A phenylalanine set in a strand near the N-terminus lay at the heart of the site, flanked by the rest of that strand and by the faces of neighbouring helices. It belonged to the target, a type II toxin-antitoxin system mRNA interferase toxin of the RelE/StbE family, from unclassified Candidatus Rokubacteria.

Target sequence: MPYSIDFTRRALRELAALPKHIQQQISSKIDELAANPLPRGVQQLHGEDKLYRIRIGDYRVIYEIDHNVRVVTIATIGHRRDVYRGR

The binder was a 120-residue nanobody (VHH), numbered here sequentially along its chain rather than by an antibody scheme.

Starting sequence: QVQLQESGGGLVQPGGSLRLSCAASGSNFELYTIGWYRQAPGKQREQVATILPFGIAQYADSVKGRFTISRDNAKNTVYLQMNSLKPEDTAVYYCNALWYDDDDNRRGSWGQGTQVTVSS

Predicted structure:
Amino acid sequence: MPYSIDFTRRALRELAALPKHIQQQISSKIDELAANPLPRGVQQLHGEDKLYRIRIGDYRVIYEIDHNVRVVTIATIGHRRDVYRGR
Amino acid sequence: QVQLQESGGGLVQPGGSLRLSCAASGSNFELYTIGWYRQAPGKQREQVATILPFGIAQYADSVKGRFTISRDNAKNTVYLQMNSLKPEDTAVYYCNALWYDDDDNRRGSWGQGTQVTVSS
Repeated sequence: MPYSIDFTRRALRELAALPKHIQQQISSKIDELAANPLPRGVQQLHGEDKLYRIRIGDYRVIYEIDHNVRVVTIATIGHRRDVYRGR
Repeated sequence: QVQLQESGGGLVQPGGSLRLSCAASGSNFELYTIGWYRQAPGKQREQVATILPFGIAQYADSVKGRFTISRDNAKNTVYLQMNSLKPEDTAVYYCNALWYDDDDNRRGSWGQGTQVTVSS
């Protein structure tokens, strides 16, 4: 039974701001998470429960998995060069 | 406030087809998640198909391969093409929209429903 996909408002705005071919590339990979929310190469992020990151070309998609209700929520989408100032 | 109006329901024989339409009022339709749900008498309302922004579509296992959801952002309309209909598909079909308001609150709206009856 596949997972449902949802977006935060932030993720909607971030994806909508990207060029169309990138939107298609990212949305295609997001669609695949419904059948397999933990694909090969996924990285679980430290901190709060159930945050994961996948890389799609030059972009990273951060999402949350709720296994109880079987929902994957896309939280943020960013270019890999968007580096935090955490030094 | 998003308002939804369904149309296209009716009586059809098993094996037949219907196309449901859900017209939505509101700005930013392309960012709405629009879904079709159905409720048969005495049963809980269940998801049938949902179309998300950016072309992501999701289906209940019972309708995969027979139903297709699509959206036309220029017409603020979502369609459910229902092929190979079975008596088990008989239900009132409801359109649902989910969106974020200006304060980032998740909002939802339901249409009034359209009856689909599949009967010999």

All structures and changes in binding were predicted, and none was measured. Each trial made substitutions in the template, meaning the best design up to that point, and was compared with it.

At the start, the binder's CDR2 residues L52, P53, F54, I56 and Q58 covered the target's strand, including that phenylalanine, F7, and the adjoining helices. From CDR3, Y100 lay along target residues F7 to R9 and against L12, D101 and D104 met the target's R9, and R106 paired with its D6.

## Trial 1: D104→G

Predicted affinity after D104→G, in CDR3, stood above that of the starting design. The aspartate had rested against the target's R9 and formed a salt bridge with it, whereas glycine only grazed it. A backbone hydrogen bond from the binder's D101 to R9 also disappeared. The lost contacts did not explain the gain, although glycine may have let the loop adopt a less strained shape. G104 entered the template.

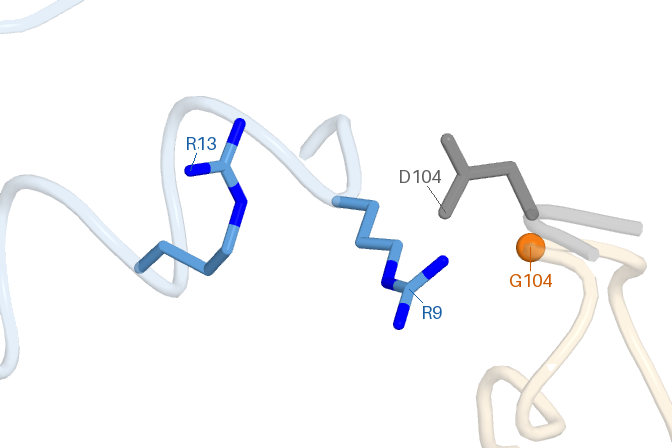
D104→G near the target's R9 and R13, with the old side chain in gray, the new one in orange and target residues in blue. These views use one predicted model apiece and draw its polar contacts as dashes; only those that persist from model to model count as bonds in the text.

## Trial 2: Y32→I

With Y32→I, in CDR1, binding to the target was likely to be better. Neither residue made lasting contact with the target, so the interface offered no explanation. An indirect effect on the neighbouring binding loops was possible. I32 was carried forward.

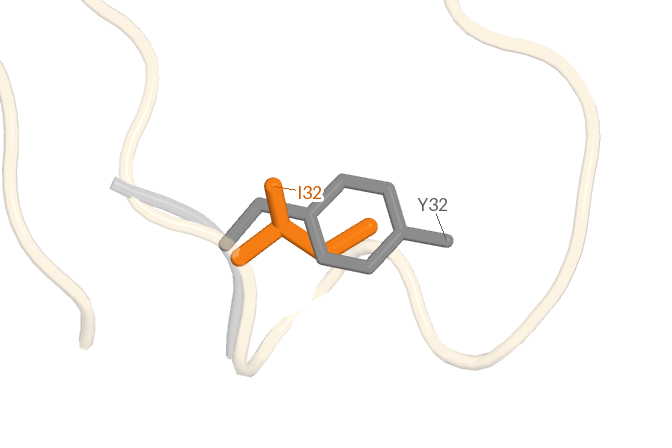
Y32→I, with no target residue close enough to be drawn.

## Trial 3: Q58→E

Modelled binding after Q58→E, in CDR2, deteriorated sharply. The glutamine had lain against S4 and I5 of the target's strand, but the variant could not be placed on the target with confidence. Glutamate keeps the shape of glutamine while adding a charge and losing a hydrogen-bond donor; whether either mattered here was unclear. The template kept Q58.

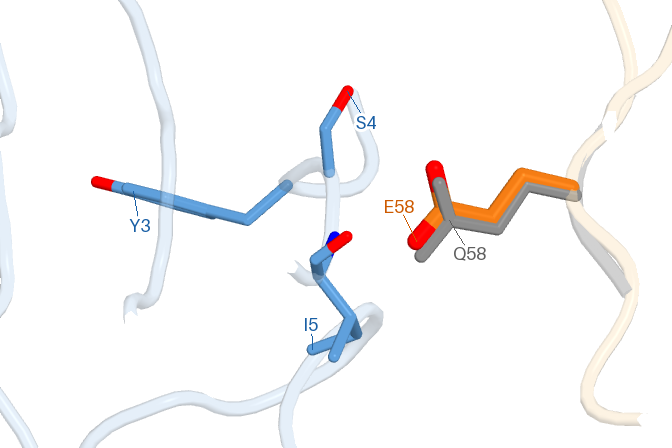
Q58→E, overlaid on the template pose beside the target's Y3, S4 and I5.

## Trial 4: G104→D

Per the model, G104→D probably impaired recognition of the target. This reversal restored the packing and salt bridge with the target's R9, together with the backbone hydrogen bond from the binder's D101. It agreed with the first trial, now in the presence of I32. An exposed salt bridge may barely repay the cost of displacing water and ordering side chains. G104 stayed.

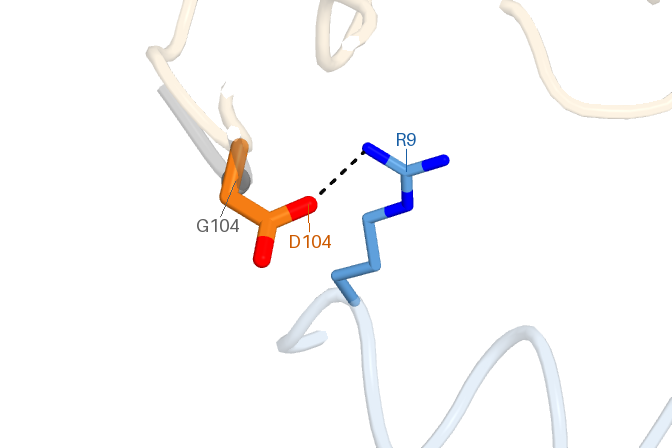
G104→D beside the target's R9.

## Trial 5: R106→K

Computed affinity after R106→K, in CDR3, stood level with that of the template. The arginine had formed a salt bridge with the target's D6 and, in this template, a hydrogen bond to the backbone of its F7. Lysine kept only the salt bridge, suggesting that the charge mattered more than the extra bond. R106 was retained.

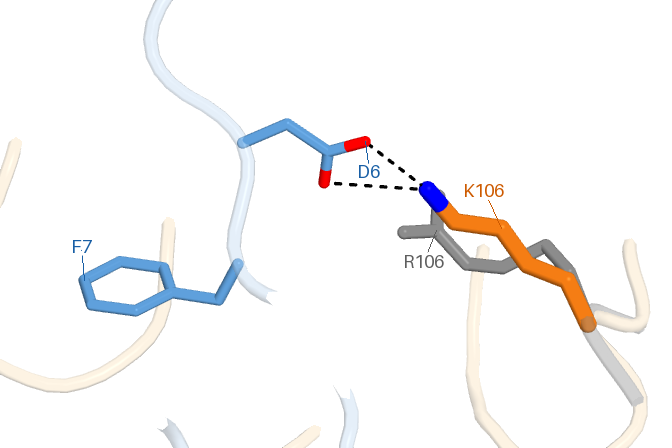
R106→K beside the target's D6 and F7.

## Trial 6: G104→Q

With G104→Q, binding was likely to be poorer. Glutamine leaned on the target's R9, which glycine had only brushed. Since a neutral and an acidic side chain had both made more contact yet fared worse, the loop probably benefited from glycine's small size or backbone freedom. The template was unchanged.

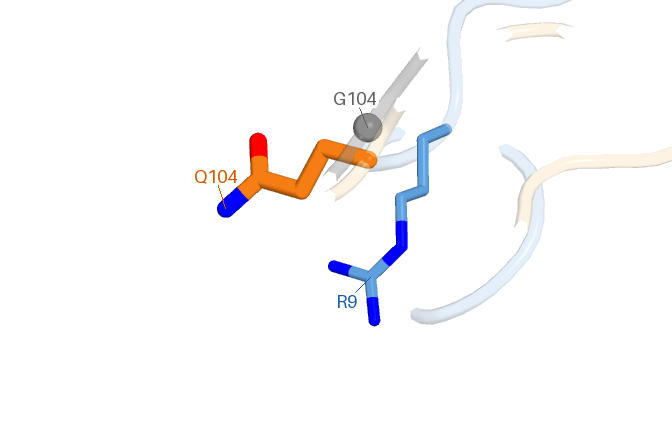
G104→Q beside the target's R9.

## Trial 7: A57→T/Q58→E/D103→N

Predicted binding after A57→T/Q58→E/D103→N improved. In CDR2, E58 still lay against the target's S4 and now hydrogen-bonded to the backbone of I5, where glutamine had simply packed. T57 only skimmed the target's D31, and N103 in CDR3 its R9, as their predecessors had. The binder's F54 also gained contact with the target's F7.

Q58→E alone had fared very poorly, so its effect evidently depended on the accompanying changes, and no single substitution could take the credit. All three joined the template.

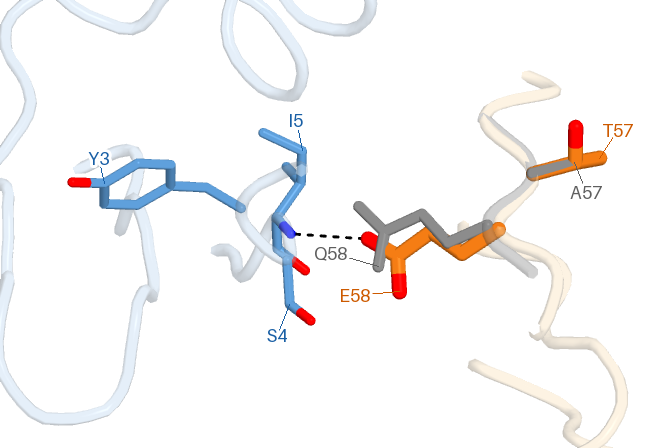
The A57→T and Q58→E substitutions near the target's Y3, S4 and I5.

## Trial 8: Y100→R

Per the model, Y100→R, in CDR3, probably impaired recognition severely. The tyrosine had hydrogen-bonded to the backbone of the target's F7 while lying across T8, R9 and L12. Arginine preserved the hydrogen bond and added a salt bridge with the target's D6, but gave up the packing. The broad aromatic surface was apparently worth much more than another charge pair, and Y100 was kept.

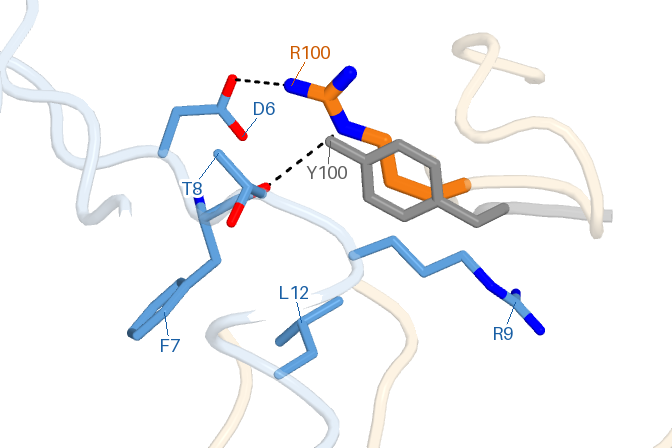
Y100→R among the target's D6, F7, T8, R9 and L12.

## Trial 9: E30→Y/P53→Y/F54→L

Expected affinity after E30→Y/P53→Y/F54→L stood far below that of the template. E30, in CDR1, had been at the fringe of the target's K20, and P53 had rested on its L12. F54 had spanned the target's F7, L15, A16 and Q23, with a backbone hydrogen bond to S27. No reliable complex emerged. Reshaping the tip of CDR2 was a plausible cause, but the three effects could not be separated, and none of the substitutions was adopted.

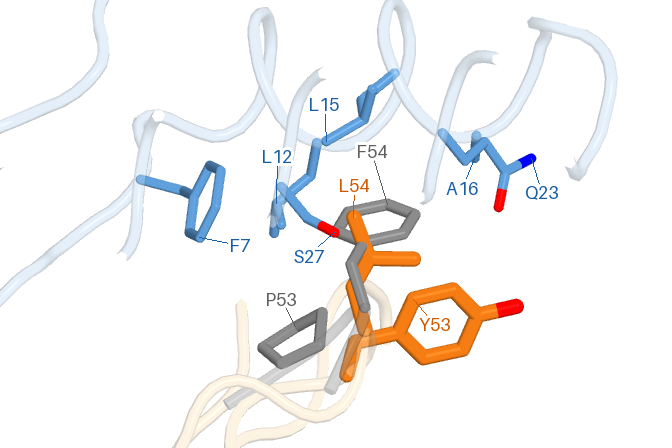
P53→Y and F54→L, overlaid on the template pose near the target's F7, L12, L15, A16, Q23 and S27.

## Trial 10: E58→F

With E58→F, binding was likely to be much poorer. The glutamate had touched the target's S4 and bonded to the backbone of I5, while the variant had no dependable placement. A bulky ring with no polar group was probably ill suited to the exposed edge of a strand. E58 remained.

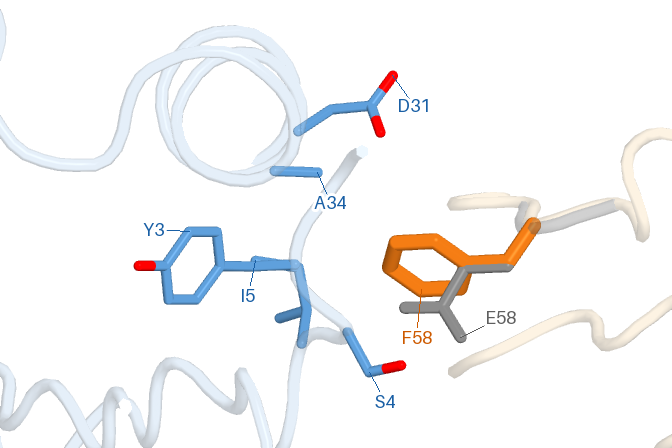
E58→F, overlaid on the template pose near the target's Y3, S4, I5, D31 and A34.

## Trial 11: P53→V

Modelled binding after P53→V, in CDR2, deteriorated greatly. Proline had sat against the target's L12, and the valine variant yielded no trustworthy arrangement. Because valine is also small and nonpolar, the loss suggested that proline's ring mattered, perhaps by fixing the turn that presented the binder's F54. P53 was retained.

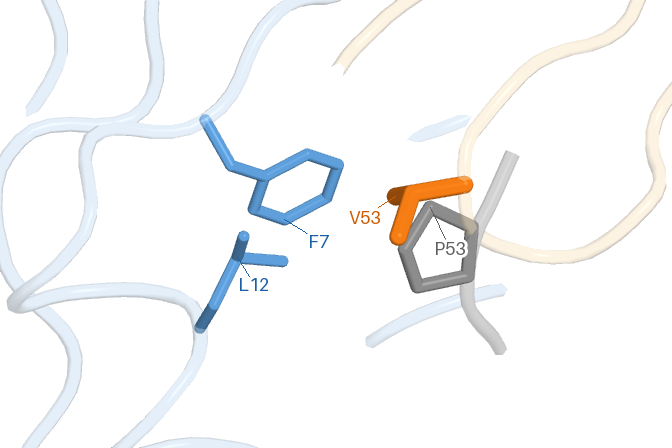
P53→V beside the target's F7 and L12.

## Trial 12: G104→R

Per the model, G104→R probably impaired recognition to a large degree. Glycine had scarcely met the target's R9, and with arginine the position of the binder became uncertain. Repulsion between the two arginines may have added to the penalty seen with the other side chains tried here. G104 stayed.

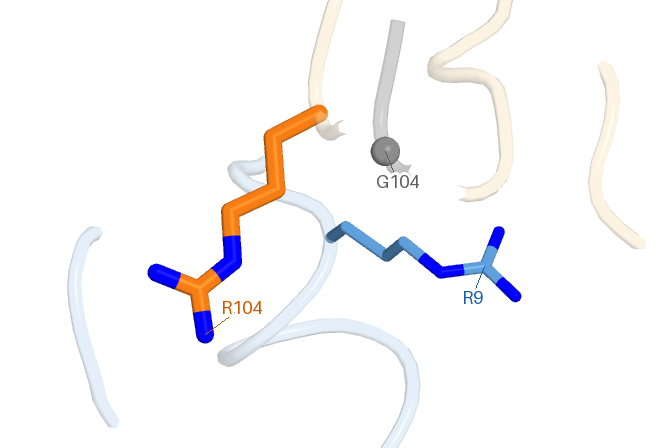
G104→R beside the target's R9.

## Trial 13: D101→H

Predicted affinity after D101→H, in CDR3, stood far below that of the template. The aspartate had made only glancing contact with the target's R9, yet the variant did not settle convincingly on the target. So slight a contact could not account for the loss; D101 may have shaped the loop or supplied useful negative charge near R9. It was kept.

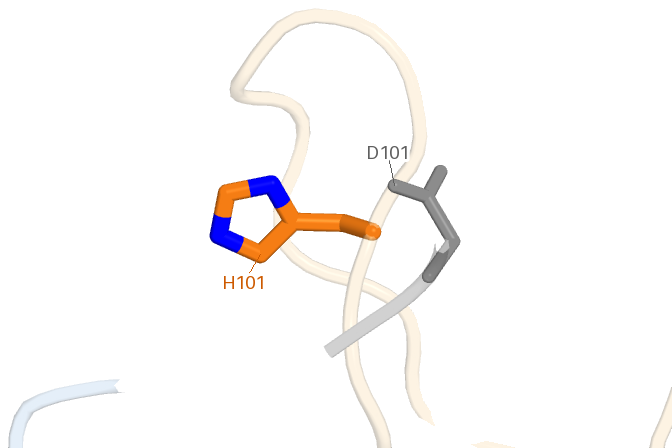
D101→H, overlaid on the template pose, with no target residue close enough to be drawn.

## Trial 14: I56→V

With I56→V, in CDR2, binding was likely to be far poorer. Isoleucine had nestled among the target's F7, S27, I30 and D31, where strand and helix met. Valine is just one carbon smaller, but no credible binding mode was found for it, suggesting that this spot needed to be filled closely. I56 remained.

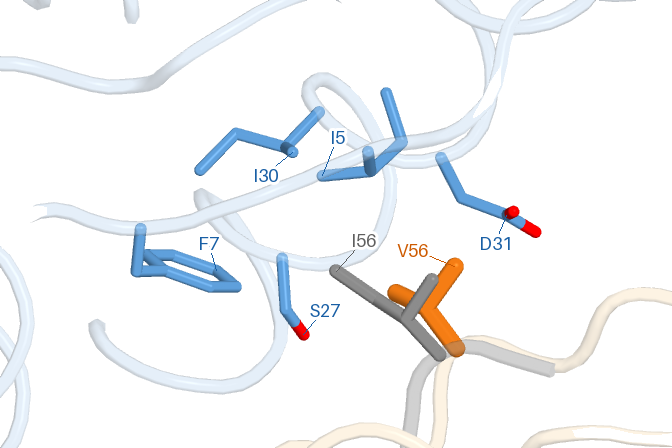
I56→V, overlaid on the template pose among the target's I5, F7, S27, I30 and D31.

## Trial 15: L31→V/F54→G/D101→F

Computed binding after L31→V/F54→G/D101→F deteriorated sharply. L31, in CDR1, had lightly touched the target's L12 and A16, and D101 its R9, while F54 had covered a wide patch of helix as well as F7. The variant's placement was unreliable. Removing that ring was a likely cost, but replacing D101 had already been damaging alone, so the blame could not be assigned. The template was unchanged.

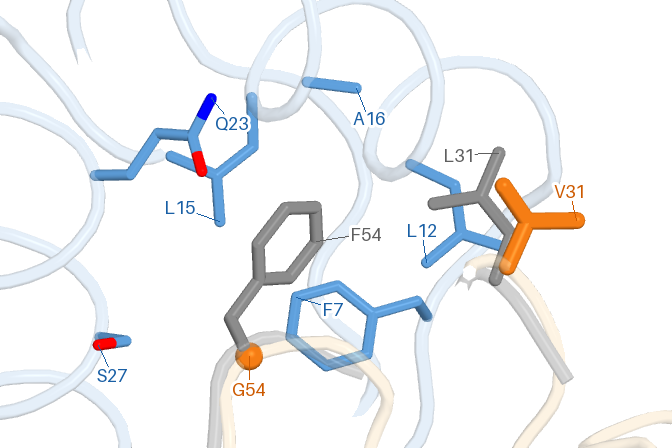
L31→V and F54→G, overlaid on the template pose near the target's F7, L12, L15, A16, Q23 and S27.

## Trial 16: N103→D

Per the model, N103→D probably left recognition intact. Both residues stayed at the margin of the target's R9, and the binder's I56 picked up contact with the target's I5. This reversal implied that asparagine had contributed little to the gain in trial 7, which pointed to T57, alone or together with E58. The template kept N103.

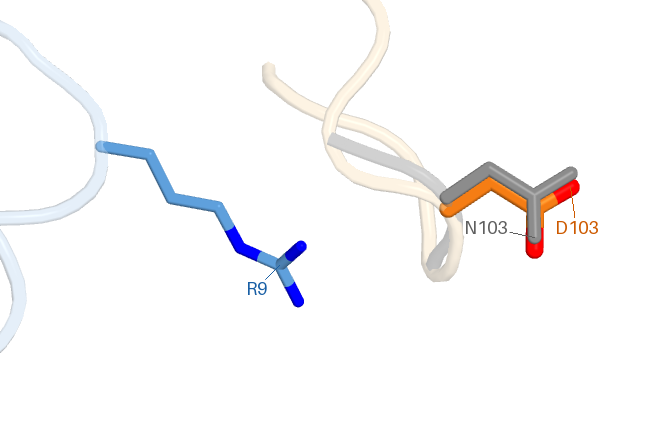
N103→D beside the target's R9.

## Trial 17: R106→K

Expected affinity after R106→K, now made in the later template, again stood level. Arginine and lysine each formed the salt bridge with the target's D6, supporting the view that either long, basic side chain would serve. R106 was retained.

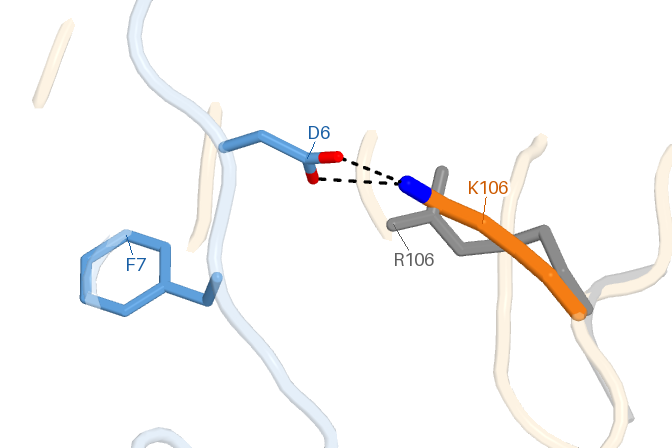
R106→K near the target's D6 and F7.

## Trial 18: R106→T

With R106→T, binding was likely to be much poorer. Threonine had neither the charge nor the reach to reproduce the salt bridge with the target's D6, and no well-supported complex was obtained. Set beside the tolerance of lysine, this suggested that the charge pair was important. R106 stayed.

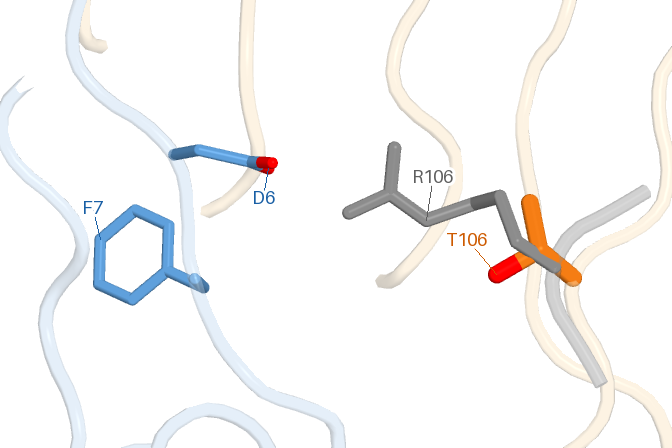
R106→T, overlaid on the template pose beside the target's D6 and F7.

## The final design and its interface

The best design overall came from trial 7 and differed from the start by Y32→I/A57→T/Q58→E/D103→N/D104→G. Its predicted binding was far better than that of the starting design, and its interface was modelled with confidence.

Final sequence: QVQLQESGGGLVQPGGSLRLSCAASGSNFELITIGWYRQAPGKQREQVATILPFGITEYADSVKGRFTISRDNAKNTVYLQMNSLKPEDTAVYYCNALWYDDNGNRRGSWGQGTQVTVSS

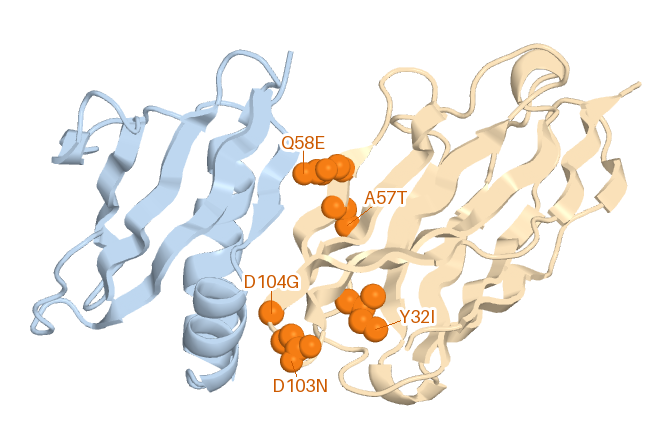
The final complex, with the target in pale blue, the binder in pale orange and the side chains that differ from the start as orange spheres.

The predictions favored a closely fitted, nonpolar CDR2 surface around the target's F7. The binder's L52 covered the target's I5 and F7, P53 met L12, F54 reached from F7 onto the helices, and I56 filled the space beside I30. Even valine was disfavored at 53 and 56. Support for F54 came from its contacts and from combined substitutions, and L52 was never varied. At the strand edge they favored a polar residue at 58, with glutamate succeeding only in variants that also carried T57.

In CDR3, the predictions favored an aromatic tyrosine at 100, lying over the target's T8, R9 and L12, and a long, positive side chain at 106, arginine or lysine, opposite its D6. Near the target's R9, which hydrogen-bonded with the backbone of the binder's D102 in the final model, they favored aspartate at 101 and glycine at 104, while 103 accepted asparagine or aspartate. Away from the interface, they preferred isoleucine to tyrosine at 32. They argued against trimming the nonpolar core, placing a ring at 58, trading the packing of Y100 for a salt bridge, removing the charge at 106, or adding a side chain at 104, even one that made more contact.